# Side-chain replacements in a minibinder against a Massilia PASTA domain-containing protein

The target was a PASTA domain-containing protein from Massilia.

Target sequence: MLQPEQVIEARVSVEKLAPYLKQVDAAASGTFNAAKGVPATGGFLVVAIRPGQQSKFWLDFNPPLPPAVASGLIAAAQGVQPPPVNGGTVVLAMKYGVAGGKVPAGPIPSPAEWATVAKAAGKPLEIGDLVDRIWK

Starting minibinder sequence: NEEEEEEIVEAIRKMFEELFEKFKAAIEEASNKYGLPSSAIIFILDLLALRRKMQKTEDVEEAEKLFEELLKMIPYFLRALKLMMEEEENQ

The predicted pose of the binder on its target:
């Protein structure tokens, strides 16, 4: 998990979060299964949810997903209504291997946008705080 | 007898917590070492939901059922881990 369990549990009901992520996972799998010409790849779908039932997604696949597949994946995931969230942002990463690609061993995704913001902060950031700076 | 039932529930809860902590630590270690797929995080959330029910229950039969559910999750996880380890070795 990208955030401590205590932080997640304080912000969202885990009983509502699990079904939400199952639906996001189904949307991602459906996108991958319908896609053609996707090379073997693996990586992360980063899921952020916050108060007001808002969600945002980032991808960190190596090699990158084809642009049409990437756009379709984000659109499909965005179509799933997130659970109510209180007190701050919840950030989770879901790992995938596609077309025979390897599921990443690393615990931390590194979307390109995130590195710039992390450097600008000049100090270690909690992932939710990092996302809050990016997601306006 | 209500005191005895409360003592039984607490004993089951203690056993649950000990096993839960070992199991969660094993999941976290495997995730860091082998790159568990998206179902691993969902599995951890289901595990946390199960613990929350155990912390609230005052019924012996429900406590026993919840402990059995935890026990059932362990072999499922170990099978999934074994399959991932086999795929890793084949690459």

All structures and binding effects were computed rather than measured.

Step 1. According to the prediction, K24Q and L36I made the binder worse at holding the target. Lys24, in the binder's first helix, had formed a salt bridge with target Glu5, which neutral glutamine cannot do. Leu36, in the following loop, had only grazed target Lys95 and Val103. The variant could not be placed reliably on the target, so the lost charge was only a plausible cause. The starting design remained the running best.

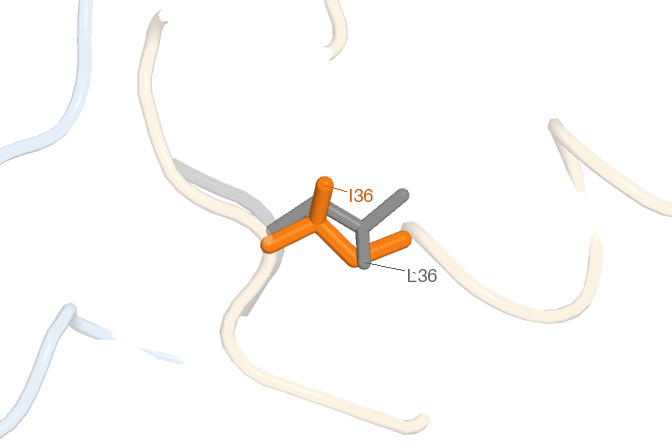
The L36I site, with no target residue near enough to draw, in the close-up colours of gray for the old side chain, orange for the new and blue for the target. The close-ups each come from a single predicted structure, whose polar contacts are dashed; the description keeps to bonds found in a majority of the models.

Step 2. The model suggested that Y34L, P37I and S38W left affinity for the target lower than before. Binder Tyr34 had made no lasting contact, and Pro37 had only brushed the target. Ser38, in the second helix, had hydrogen-bonded to target Asp25, rested against Met94 and Tyr96, and paired its backbone with that of Lys95. Tryptophan may have been too bulky so close to this target strand, but no dependable complex emerged to show it. The replacements were dropped.

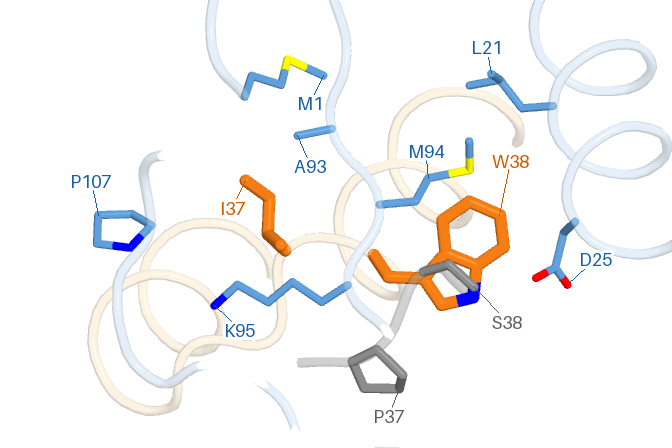
S38W and P37I, with target residues including Asp25, Met94 and Lys95.

Step 3. The predicted effect of E28D and D46M on binding was detrimental. E28D shortened a binder side chain near target Glu5 while keeping the negative charge they shared. D46M removed the carboxylate that had formed a salt bridge from the second helix to target Lys22. That loss seemed the likelier cause, although the variant's position on the target was uncertain. Neither replacement was kept.

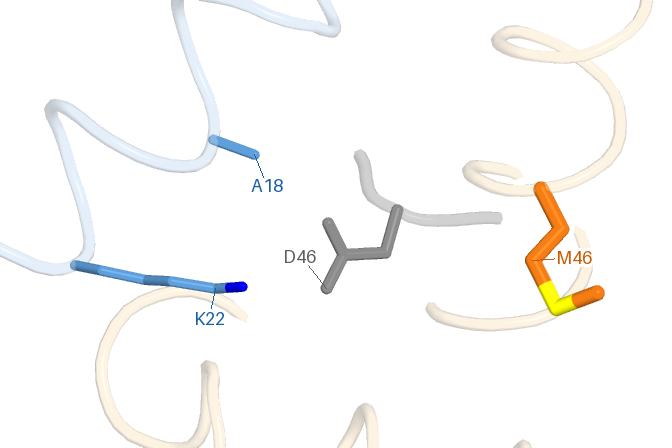
D46M beside target Ala18 and Lys22, with the variant laid onto the earlier design's pose.

Step 4. Carrying S31D and E88Y, the binder was predicted to bind better than the running best. Ser31, in the first helix, had made a backbone hydrogen bond to target Lys95, whereas aspartate paired with that lysine's charge. In the third helix, Tyr88 lay against target Lys102, replacing the salt bridge made by Glu88. Elsewhere, binder Ser38 gained a hydrogen bond to target Tyr96, and binder Lys24 lost its packing against target Glu5. Either replacement could have supplied the gain, and both were carried forward.

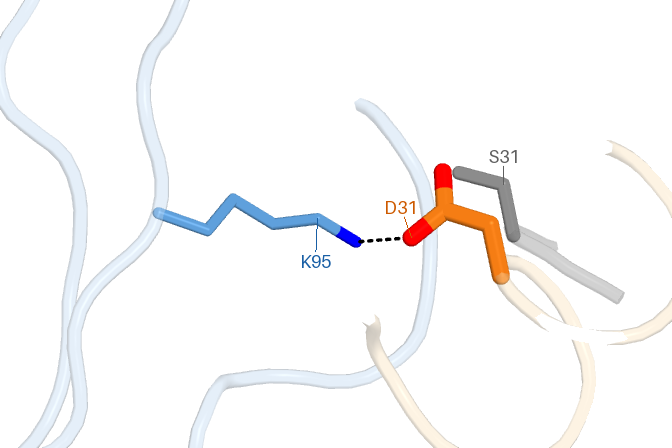
S31D beside target Lys95.

Step 5. According to the prediction, L36I, S38Q and I41Y made the binder far worse at holding the target. Binder Leu36 had been peripheral, but Ser38 had sat against the target strand, and Ile41 against the nonpolar target residues Met1 and Leu92. Larger side chains at these two positions may have crowded the second helix away, though there was no trustworthy placement to confirm this. The running best was unchanged.

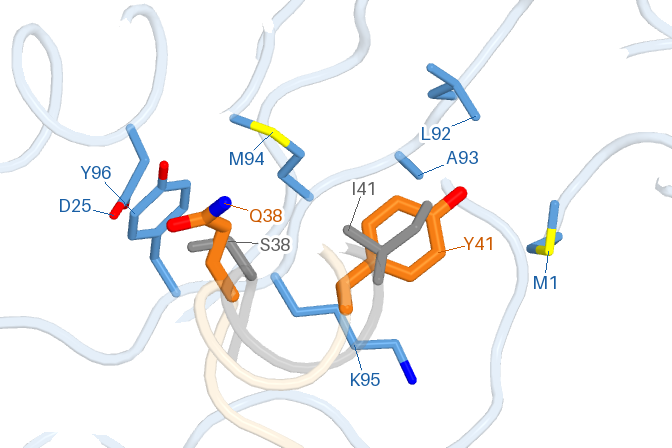
S38Q and I41Y, with target Met1, Asp25 and the stretch from Leu92 to Tyr96.

Step 6. The model suggested that D46E and K56R left affinity higher than before. Both lay in the binder's second helix. Glu46 preserved the salt bridge to target Lys22 with a side chain one carbon longer, and Arg56 formed a salt bridge to target Glu15 where lysine had made no stable contact. Binder Lys24 regained its packing against target Glu5, while Ser38 lost its hydrogen bond to target Tyr96. Longer reach toward opposite charges may explain the gain. The pair entered the running best together.

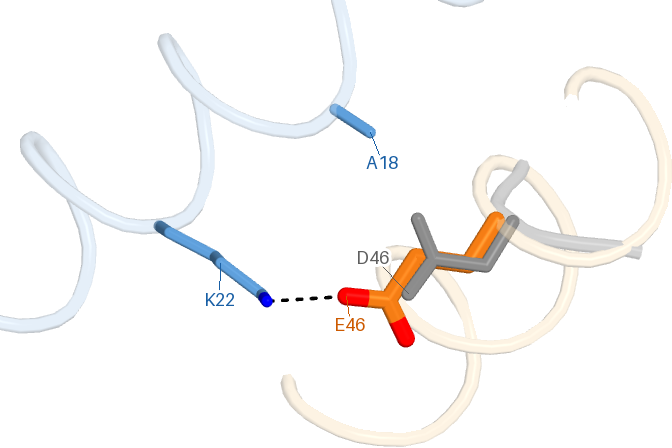
D46E with target Ala18 and Lys22.

Step 7. The computed effect of E28Q, P37I and E46A on binding was strongly detrimental. Gln28 removed a like charge near target Glu5, and Ile37 leaned on target Lys95, both apparently useful changes. However, Ala46 gave up the salt bridge to target Lys22 and scarcely reached Ala18. Binder Ser38, though unchanged, lost its hydrogen bond to target Asp25, its backbone pairing with Lys95 and its packing against Tyr96. These losses probably outweighed any benefit, and the set was discarded.

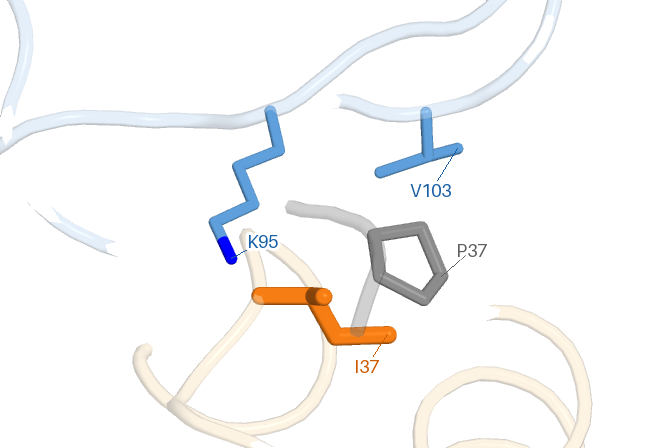
P37I with target Lys95 and Val103.

Step 8. Carrying K24R, K33R and A49V, the binder was expected to bind much like the running best. Arg24 reproduced lysine's contacts with target Glu5, and Arg33 stayed on the fringe near target Ala105. Val49, in the second helix, touched target Val14 as well as Glu15. Elsewhere, binder Arg52 paired with target Glu15, Tyr88 settled against target Lys102, and Glu28 no longer lay near target Glu5. These contacts did not explain the lack of improvement, and none of the replacements was retained.

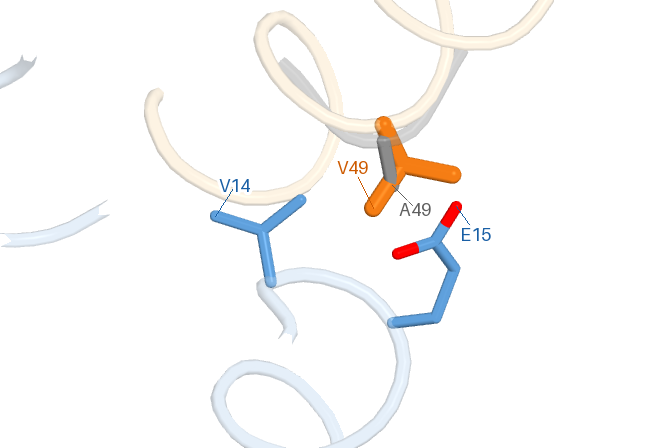
A49V with target Val14 and Glu15.

Step 9. According to the prediction, A49Y alone made the binder worse at holding the target. Tyrosine rested against target Glu15, just as alanine had, so the much larger side chain found no new partner. Space against this target helix may have been limited, although the contacts showed no clear cause. Ala49 stayed.

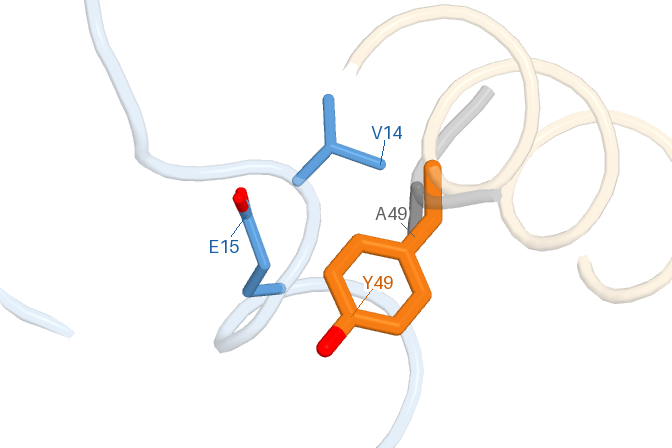
A49Y with target Val14 and Glu15.

Step 10. The model suggested that P37I and R56Y left affinity far lower than before. Tyrosine could not reproduce the salt bridge from binder Arg56 to target Glu15. Pro37 had only skimmed target Lys95 and Val103, but proline restricts the backbone and may have shaped the loop leading into the second helix. Every variant containing P37I had fared worse, though always alongside other replacements. This one had no reliable bound arrangement and was set aside.

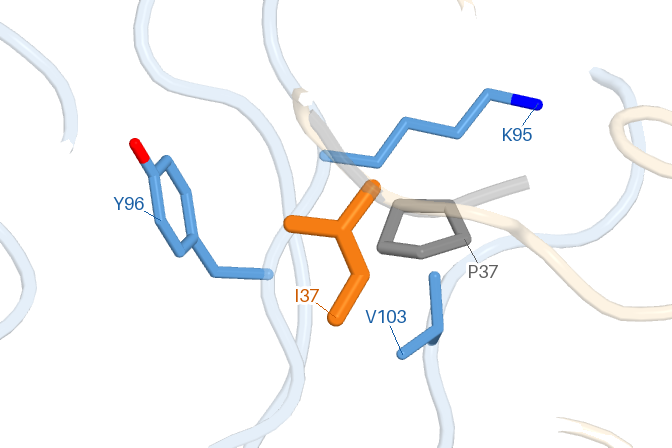
P37I with target Lys95, Tyr96 and Val103.

Step 11. The predicted effect of A49L on binding was detrimental. Leucine reached target Val14 in addition to Glu15, but its neighbours on the binder changed partners: Leu45 traded target Leu21 for Val14, and Leu48 lost Val14. Taken with the valine and tyrosine variants, this suggested that position 49 tolerated small side chains, while larger ones disturbed the fit between the helices. Alanine was again retained.

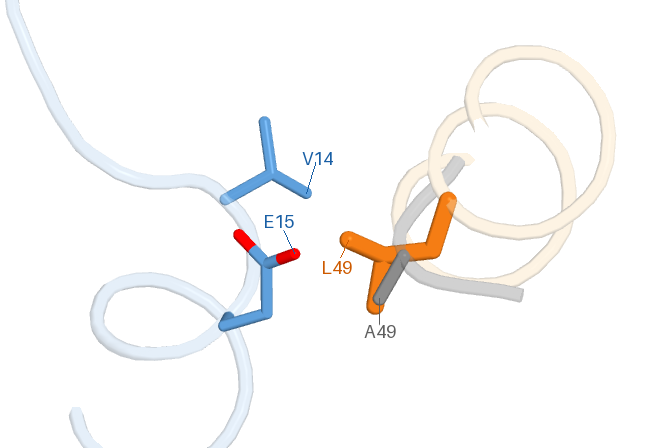
A49L with target Val14 and Glu15.

Step 12. Carrying D31W, L48W and Q91E, the binder was predicted to bind worse than the running best. Trp48 added target Met1 and Ile8 to leucine's contacts with Glu5 and Val14, and hydrogen-bonded to Glu5. Meanwhile, Trp31 exchanged the salt bridge to target Lys95 for simple packing. At the binder's C-terminus, Glu91 hardly met target Lys102, where glutamine had packed and hydrogen-bonded. The polar losses may have outweighed the added packing, but the effect of Trp48 itself was not isolated. All three were dropped.

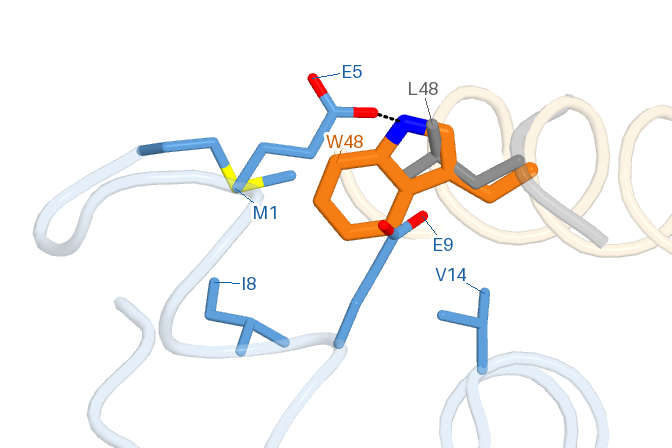
L48W with target Met1, Glu5, Ile8, Glu9 and Val14.

Step 13. According to the prediction, K24A and E68K weakened the binder's hold on the target. Position 68, in the third helix, made no persistent contact with either side chain. Ala24 lost both the salt bridge and the packing with target Glu5, and binder Ile41 also came away from target Met1 and Leu92. As in step 1, the result was consistent with a need for positive charge at position 24. The running best stood.

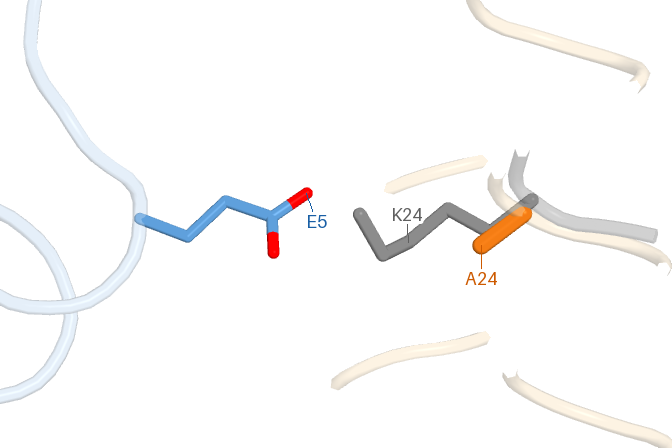
K24A beside target Glu5.

Step 14. The model suggested that L48M left affinity higher than before. From the second helix, methionine kept leucine's contacts with target Glu5 and Val14 and extended to Glu9. Its flexible, unbranched chain probably fitted better along the valine and the carbon portions of the glutamates. Because it was the only change, the gain could be assigned to L48M, which joined the running best.

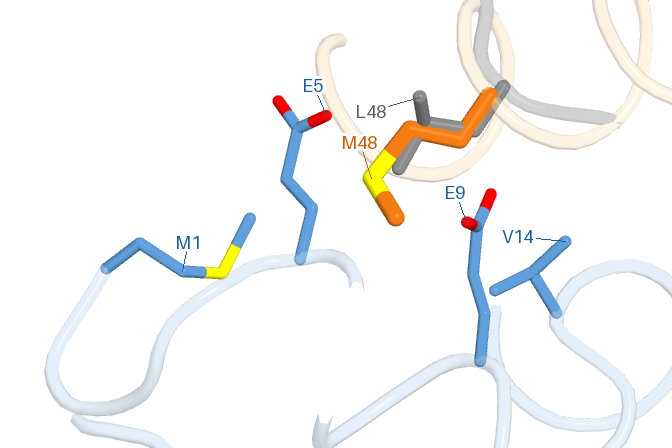
L48M with target Met1, Glu5, Glu9 and Val14.

Step 15. The modelled effect of S38A, L45I and V60A on binding was favorable. Ala38 gave up the hydrogen bond to target Asp25 but kept the packing against Met94 and Tyr96 and the backbone pairing with Lys95. Given the tryptophan and glutamine variants, small size seemed to matter more here than the hydroxyl. Ile45 stayed against target Leu17 and Ala18 and exchanged Leu21 for Val14, while position 60, in the third helix, remained out of steady contact. All three were carried forward, their separate contributions unknown.

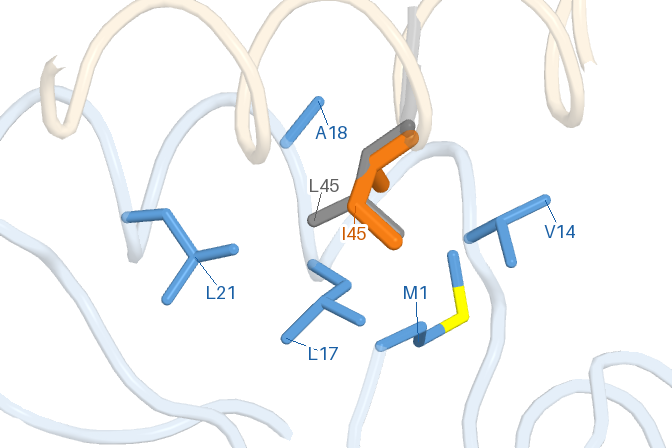
L45I with target Met1, Val14, Leu17, Ala18 and Leu21.

Step 16. Carrying V9I, E21K and I41L, the binder was predicted to bind better than the running best. Neither Ile9 nor Lys21, both in the binder's first helix, made a lasting contact, but E21K removed a negative charge near target Glu5. Leu41 met target Met1 and Leu92, as isoleucine had. Reduced repulsion or a subtly better nonpolar fit could have been responsible, and all three replacements were kept.

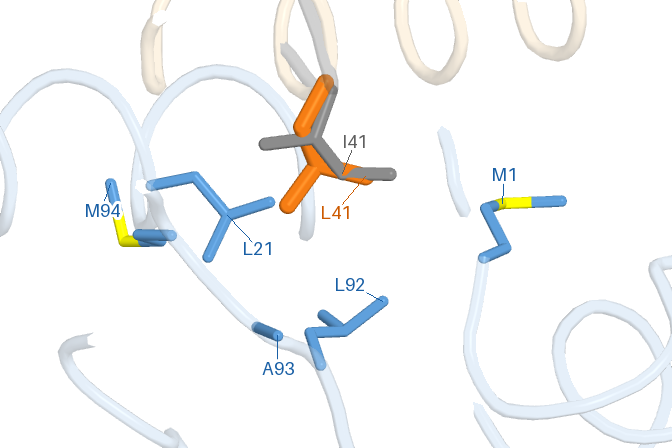
I41L with target Met1, Leu21, Leu92, Ala93 and Met94.

Step 17. According to the prediction, E7K and K53R made the binder about as good at holding the target as before. Binder position 7, in the first helix, did not engage the target with either charge. Arg53, in the second helix, only grazed target Glu15, like the lysine before it. The nearly unchanged interface fitted the outcome, and neither replacement was adopted.

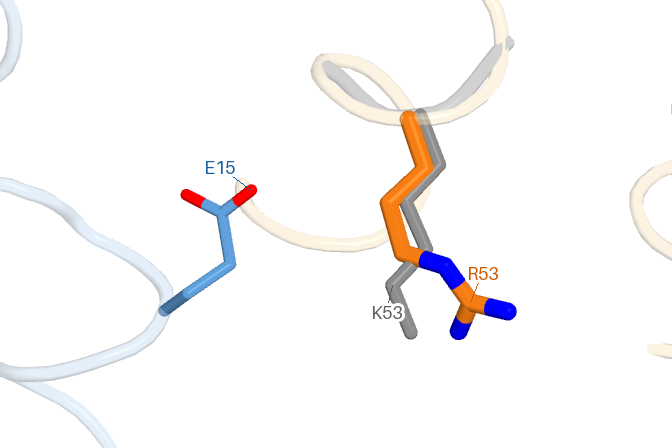
K53R beside target Glu15.

The best design overall came from step 16 and carried V9I, E21K, S31D, S38A, I41L, L45I, D46E, L48M, K56R, V60A and E88Y. It was predicted to bind far better than the starting design, and its interface was modelled with confidence.

Final sequence: NEEEEEEIIEAIRKMFEELFKKFKAAIEEADNKYGLPASALIFIIELMALRRKMQRTEDAEEAEKLFEELLKMIPYFLRALKLMMEEYENQ

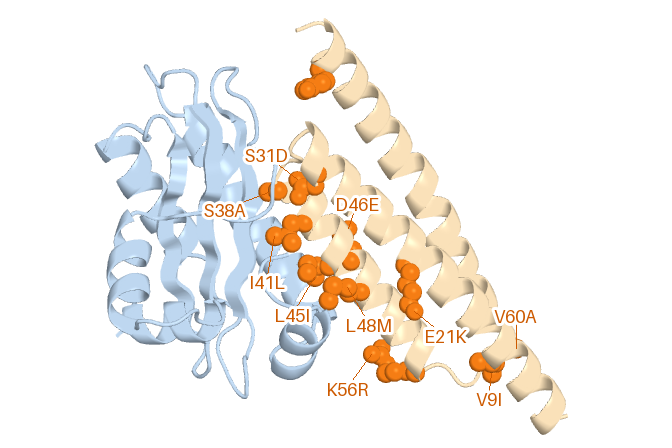
The whole final complex, with the target pale blue, the binder pale orange and the side chains that differ from the start as orange spheres.

The predictions favored a binder whose second helix carried most of the interface on a nonpolar face. Leu41 met target Met1 and Leu92, Ile42 met target Leu21, Lys22 and Asp25, and Ile44 met target Met1. Further along, Ile45 covered target Val14, Leu17 and Ala18, and flexible Met48, the only improvement tested alone, lay across target Met1, Glu5, Glu9 and Val14. Small side chains suited position 38, where the binder's backbone paired with the target strand, and position 49, facing target Val14 and Glu15.

Around this face, the predictions favored complementary charges. Acidic binder residues at 31 and 46 paired with target Lys95 and Lys22, respectively. Among the binder's basic residues, Lys24 paired with target Glu5, Arg51 with Glu5 and Glu9, and Arg56 with Glu15, while neutral Gln91 hydrogen-bonded to target Lys102. The clearest thing to avoid was bulk at position 49. On the less direct evidence of combined replacements, the predictions also disfavored large side chains at 38, tyrosine at 41, isoleucine in place of Pro37, and removal of the charge at 24, 31, 46 or 56.